Mutating a nanobody against Shewanella FliT

The target was FliT, the flagellar biosynthesis chaperone for FliD, from an unclassified Shewanella.

Target sequence: MTSQQSALAQVNQDVAATLAALANTPSEDVNSDDLVSKLQELSLQRQNILDVLLADETLTDVSFWQEQWQLTQTFSQGAIEARDHRQSLLHAGRQTTRHINMYQSIDDNR

Starting nanobody: QVQLQESGGGSVQPGGSLTLSCAASGYTSGILISGWFRQAPGKENEGVAAIFISTGPATYADSVKGRFTISRDNAKDTVYLRMNSLKPEDTAIYYCASMVRDRRSGELLAYWGQGTQVTVSS

Predicted structure:
Amino acid sequence: MTSQQSALAQVNQDVAATLAALANTPSEDVNSDDLVSKLQELSLQRQNILDVLLADETLTDVSFWQEQWQLTQTFSQGAIEARDHRQSLLHAGRQTTRHINMYQSIDDNR
Amino acid sequence: QVQLQESGGGSVQPGGSLTLSCAASGYTSGILISGWFRQAPGKENEGVAAIFISTGPATYADSVKGRFTISRDNAKDTVYLRMNSLKPEDTAIYYCASMVRDRRSGELLAYWGQGTQVTVSS
């Protein structure tokens, strides 16, 4: 296992742990904001490692790429679910502001 | 956004051959690596073969080396799995998958097809 593959394995574990913690943390909790920031940082780290491996066309066995395909889908779905749950709670309290911003964006694009 | 459509599955006798196709549509210029995976009854999903789309290097599971060949036709946005010398243990649902760089966000995304059944029985 290369140093990039070892770093990827650690980041994958950290992303999974952060998503699990987000699933168990109410969105109004200050720790929820810290966990979202951590997830964003880890996701960028993960993408950078995968970019190196993809550009180098690393010819590891197919099971390595299978794992990364599966984890990429799992992590993307987990992040979407965490964002949607948080957005739903914030949306109930901030609906008017979002509608105003949507209309302003459409006018500006004319 | 990428859609993947598998075809070519079916039933064959041991020793027979099949060729699976995976046609990609949508933002296909962002596809970096594509592959085939399979799931047999009662078993975990297993990687079969993968190919780097731009340059063509390919890797295979040990269980299929020498029998299966992955290839691509970039003009048709299609990846193939030519399966020869089929064995009963090759019986599975075969899935096409791709990893794609999203044009707008630069994010790496994974896409999967619906699967096609391959049955090898005596």

All structures and binding effects here were computed rather than measured, and they could be mistaken.

The first trial made A58->L in the binder's CDR2 (numbering is sequential along each chain). A58 had no stable contact with the target. The predicted consequence was a large loss of binding. The leucine found no partner either, while binder T55 lost its hydrogen bond to target E57 and binder L108 its packing against target Q47. The added bulk may have shifted how the nanobody sat.

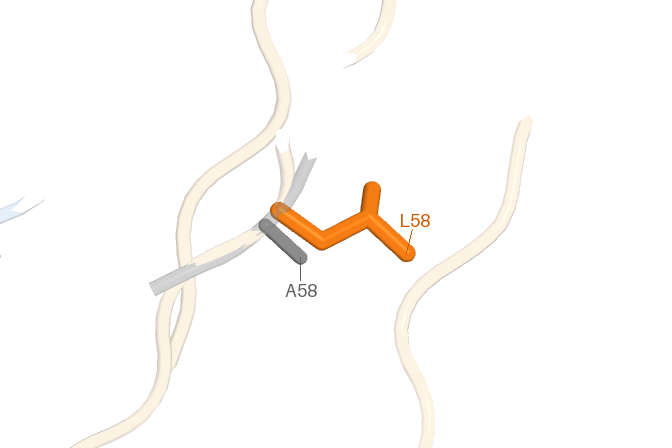
A58->L, with the old side chain gray and the new one orange; target residues, blue in close-ups, are too distant to appear here. Dashes in these pictures mark polar contacts in a single prediction; the text goes by what most predictions agree on, which may be fewer bonds.

Back on the starting design, the next trial combined R103->P and E107->V in CDR3. R103 had no lasting contact, and E107 only grazed target Q47. This variant was predicted to bind better and became the current lead. V107 packed against target I106, and binder P57 and A97 picked up target L59 and W69, respectively. Valine may have suited that nonpolar surface, or P103, still without a partner, may have stiffened the loop.

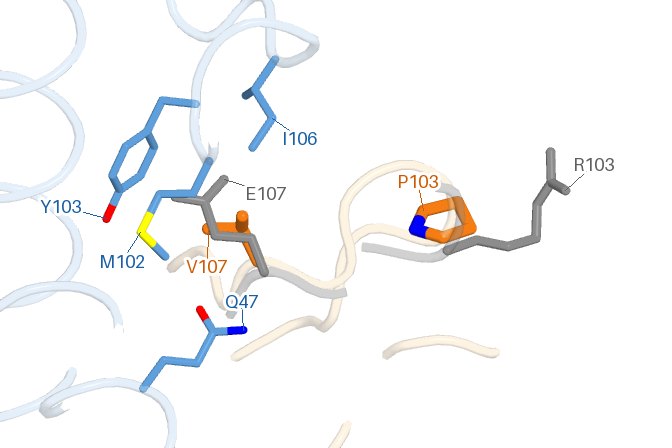
E107->V and R103->P with target Q47, M102, Y103 and I106.

Then came P57->T in CDR2 and L108->S in CDR3. The proline had rested against target E57 and L59. The leucine had packed against target Q47, L50 and L54, with a backbone hydrogen bond to Q47. Predicted binding improved, and both mutations were kept. T57 hydrogen-bonded to target E57, while S108 retained the backbone bond to Q47 and added one from its side chain. Hydroxyls plausibly suited these polar partners, though neither mutation was tested alone.

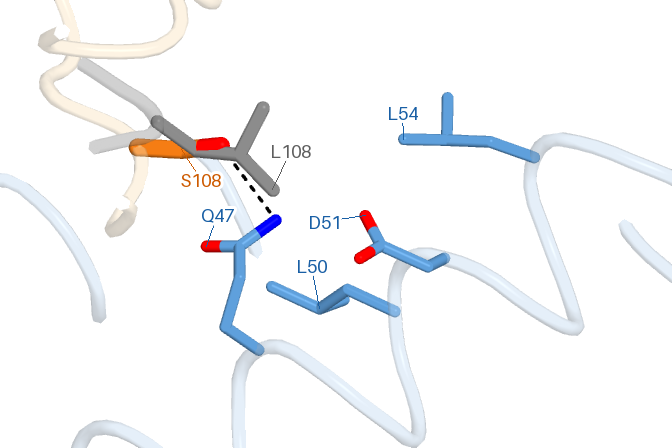
L108->S with target Q47, L50, D51 and L54.

F52->T replaced a CDR2 ring that lay against target L54, E57 and W65. The result was expected to outbind the current lead, and took its place. T52 only brushed L54, and the hydrogen bonds from binder T55 and T57 to target E57 disappeared, but binder T59 gained target T60 and binder M99 gained target T72. The contacts did not clearly explain the improvement; perhaps the smaller residue let the interface settle differently.

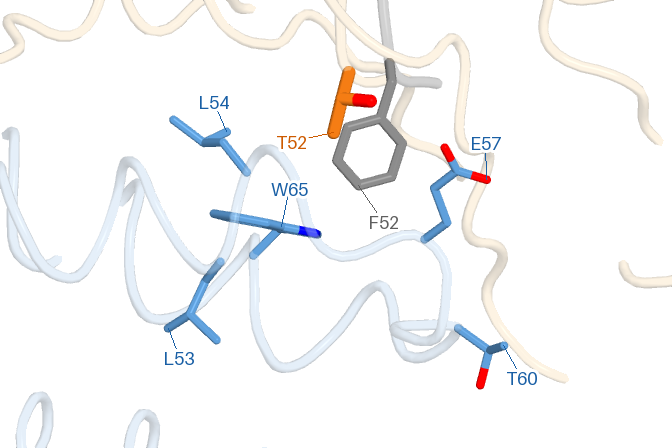
F52->T with target L53, L54, E57, T60 and W65.

The next trial paired S34->N in CDR1 with L109->I in CDR3. S34 had skimmed target W69, and L109 had packed against target Y103. With both in place, modelled binding was about the same, so neither was kept. N34 remained marginal, and I109 traded Y103 for a light touch on target T72, suggesting that the Y103 contact was dispensable.

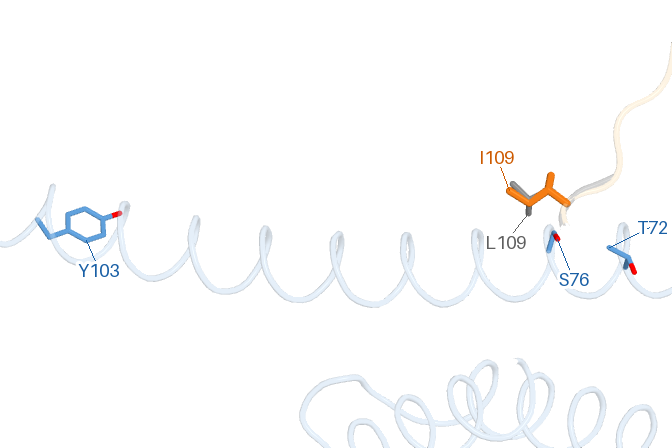
L109->I with target T72, S76 and Y103.

S105->T and V107->L followed in CDR3. S105 had lightly touched target L44 and Y103, while V107 now sat against target S43 and L44. Predicted engagement remained steady, and the current lead stayed. T105 grazed L44, and L107 extended its packing to target Q47. Valine apparently already supplied enough nonpolar surface.

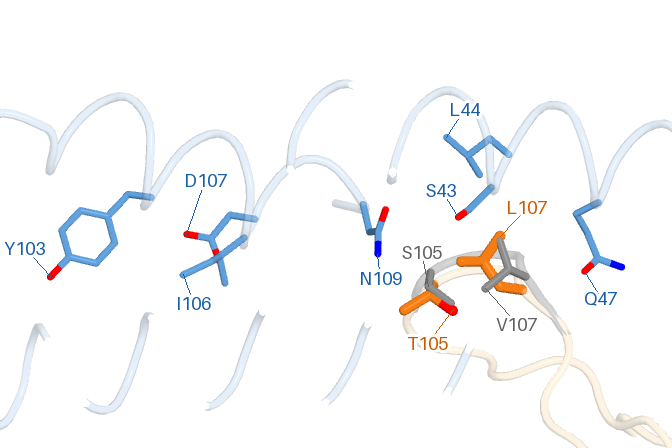
V107->L and S105->T with nearby target residues, including S43, L44, Q47 and Y103.

V107->L was tried again, this time with S98->A, at a CDR3 residue whose backbone hydrogen-bonded to target W69. The pair made no real difference to predicted binding and was dropped. A98 kept the bond, as one would expect of a backbone interaction. L107 added target Q47, M102 and Y103 to valine's contacts without evident benefit.

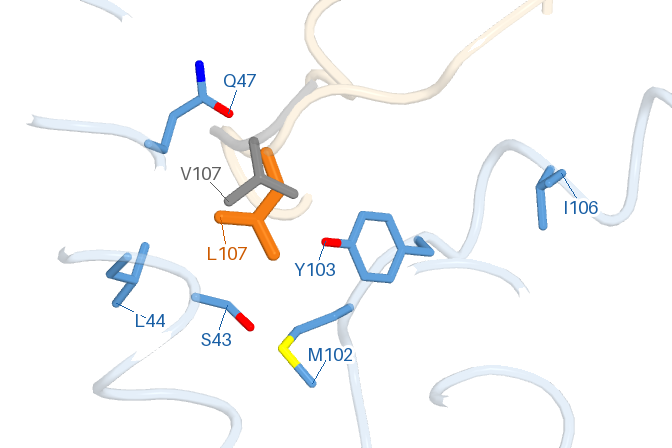
V107->L with target S43, L44, Q47, M102, Y103 and I106.

R104->D reversed the charge of a CDR3 residue with no regular target partner. The variant was predicted to bind much like the current lead and was set aside. D104 also stayed clear of the target, so charge here probably mattered little.

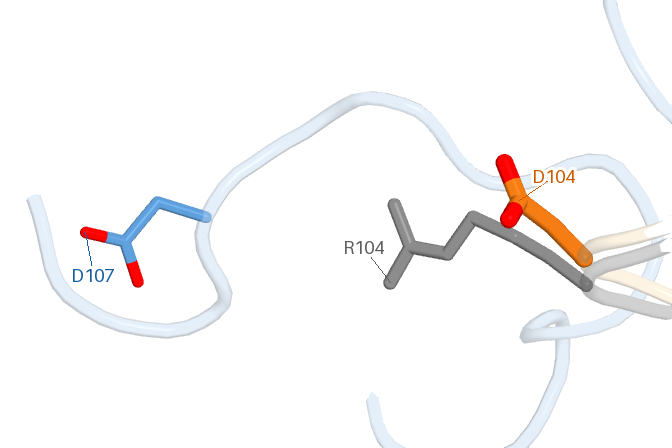
R104->D with target D107.

In CDR2, T55->I replaced a threonine lying against target A55 and E57. Computed binding held level, and the threonine stayed. I55 kept only A55, while binder T59 gained target W65, changes that may have offset each other.

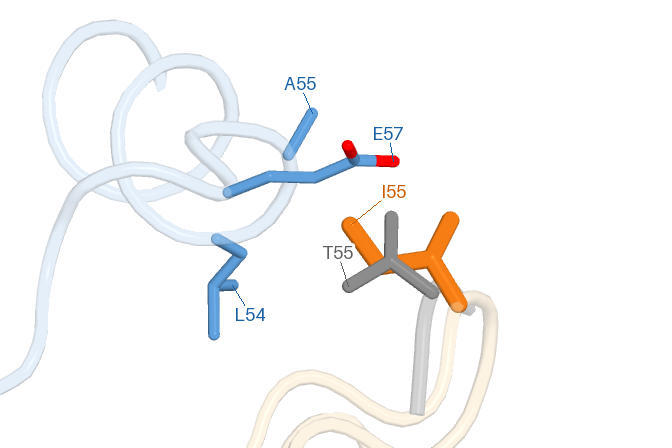
T55->I with target L54, A55 and E57.

R104->Y put an aromatic ring in place of the unengaged CDR3 arginine. The prediction placed it alongside the current lead, which was retained. Y104 found nothing to rest on, consistent with a position outside the interface. Elsewhere, binder T59 gained target W65 and binder L109 lost target Y103.

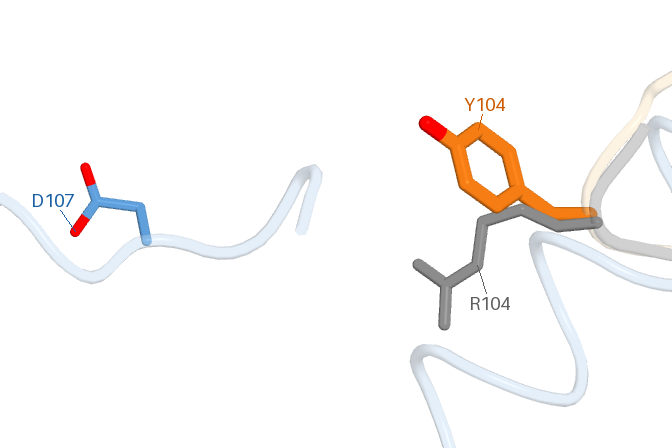
R104->Y with target D107.

G106->E and S108->T came together in CDR3. G106 had just reached target Q47, which S108 held through backbone and side-chain hydrogen bonds. Binding was predicted to be far worse, and the pair was discarded. T108 preserved those bonds and E106 only brushed target L44 and Q47, so the contacts offered no explanation. The new charge or threonine's branching might have strained the loop.

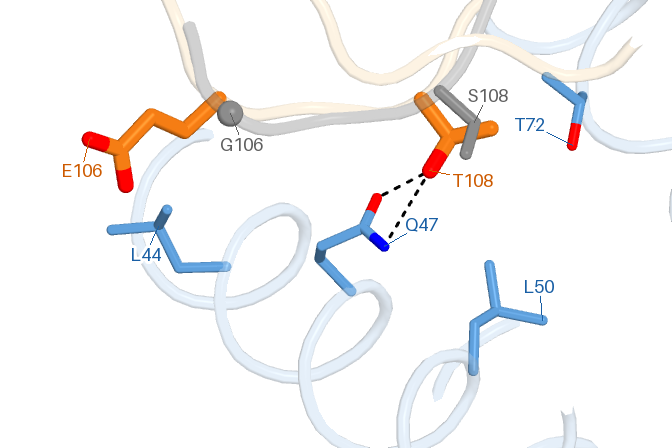
S108->T and G106->E with target L44, Q47, L50 and T72.

Another trial joined S54->N in CDR2 with R104->Q. The serine had grazed target L54, and the arginine had no partner. Expected binding was essentially unchanged, leaving the current lead in place. Neither new residue made a stable contact. Binder T55 lost target E57, binder L109 lost target Y103 and binder T59 gained target W65, apparently a harmless reshuffle.

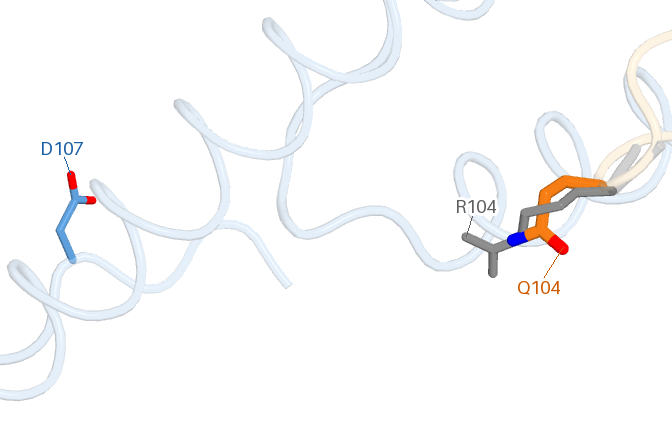
R104->Q with target D107.

G35->D in CDR1 was combined with S108->V. G35 had skimmed target W69, and S108 had hydrogen-bonded to target Q47. The predicted loss was large, and neither was carried forward. V108 packed against target Q47 and L50 but made no hydrogen bonds to them. D35 lightly touched target Q66 and W69, and that tryptophan exchanged binder I33 and A50 for A110 and Y111. Either the missing bonds or a carboxylate beside an aromatic patch could have been responsible.

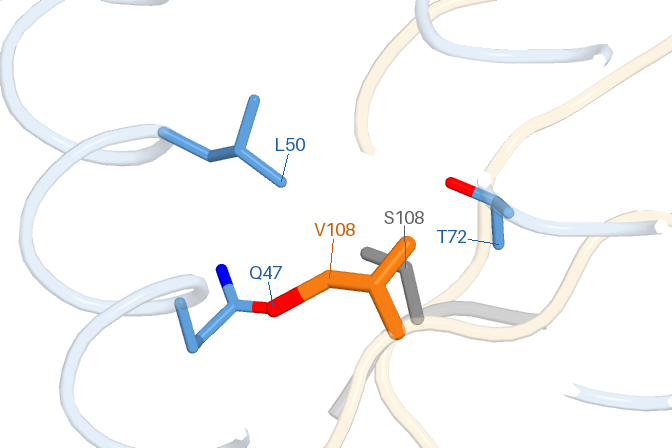
S108->V with target Q47, L50 and T72.

S105->E changed the CDR3 serine at the fringe of target L44 and Y103. The variant was modelled to bind about as well as the current lead and was not adopted. E105 reached target N101 and M102, but this probably peripheral packing brought no advantage.

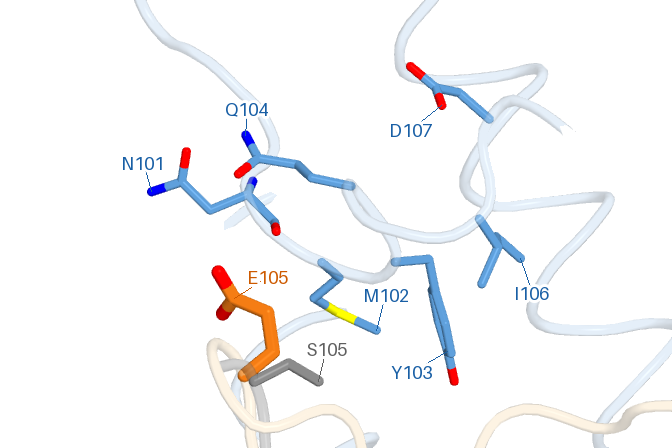
S105->E with nearby target residues, including N101, M102 and Y103.

S105->R and G106->F enlarged neighbouring residues that had only faint contacts, S105 with target L44 and Y103 and G106 with target Q47. Predicted binding worsened, so the current lead stood. R105 merely grazed L44, and F106 grazed L44 and Q47. These side chains may have constrained the loop without packing well enough to compensate, but their effects were not separated.

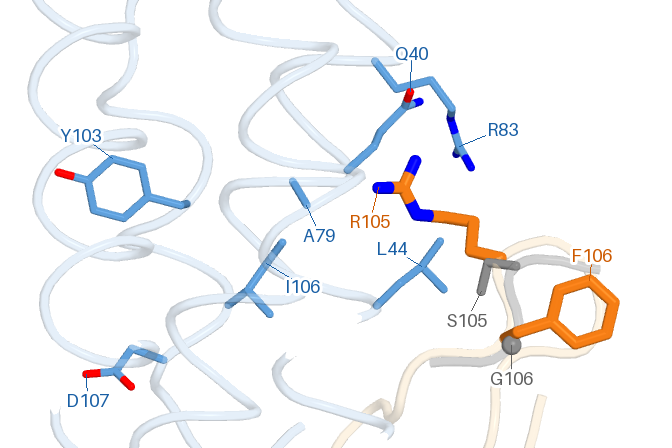
S105->R and G106->F with nearby target residues, including Q40, L44, R83 and Y103.

G35->F and G106->R replaced the glycines that brushed target W69 and Q47, respectively. The variant came out level with the current lead in predicted binding and was not kept. F35 packed against target W65 and W69, while R106 stayed marginal. W69 again exchanged binder I33 and A50 for A110 and Y111. That rearrangement alone therefore seemed unlikely to explain the earlier loss with aspartate, and neither position appeared to strictly require glycine.

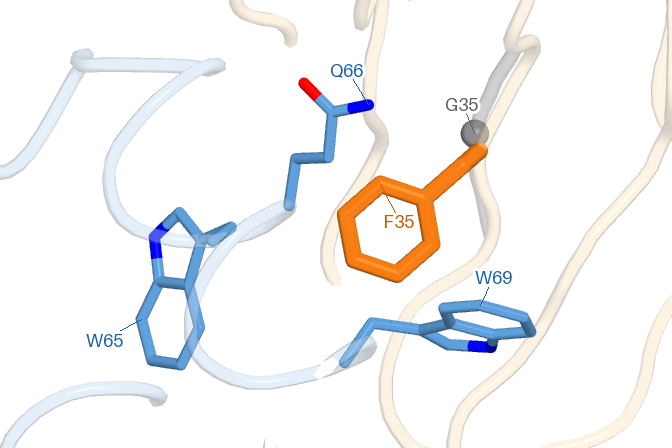
G35->F with target W65, Q66 and W69.

S105->T was then paired with L109->V. The serine had skirted target L44 and Y103, and the leucine had leaned on Y103. Computed binding was about the same, and the current lead remained. T105 brushed L44, while V109 left Y103 for faint contacts with target T72 and S76, again suggesting that this packing contributed little.

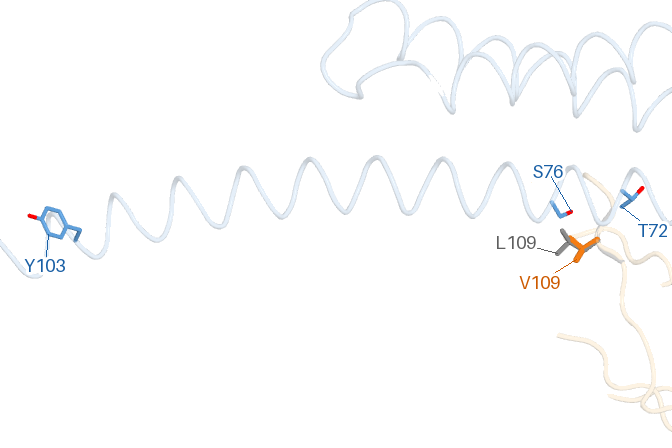
L109->V with target T72, S76 and Y103.

The best design overall carried F52->T, P57->T, R103->P, E107->V and L108->S. It was predicted to bind far better than the start, with a confidently modelled interface.

Final sequence: QVQLQESGGGSVQPGGSLTLSCAASGYTSGILISGWFRQAPGKENEGVAAITISTGTATYADSVKGRFTISRDNAKDTVYLRMNSLKPEDTAIYYCASMVRDPRSGVSLAYWGQGTQVTVSS

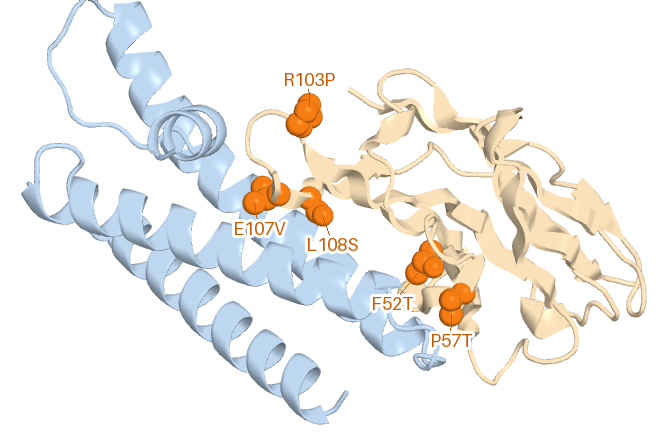
The final complex, with the target pale blue, the binder pale orange and the mutated side chains as orange spheres.

The predictions favored a binder that covered target W65 and W69 with nonpolar side chains, supplied by I33, F37, A50, A97 and M99. Around them, binder R101 formed a salt bridge with target D51, the backbones of binder N45 and G47 bonded to target Q66, and binder W112 bonded to target Q73. These residues were never mutated, so their importance was inferred from the structures.

Among the binder positions tested, the predictions favored threonine over phenylalanine at 52 and, as pairs, proline at 103 with a modest hydrophobic residue at 107, and threonine at 57 with serine at 108, facing target E57 and Q47. Positions 104 and 109 tolerated the substitutions tried, and extra packing alone was no guarantee of a gain. The changes to avoid were leucine at 58 and the combinations D35 with V108, E106 with T108, and R105 with F106.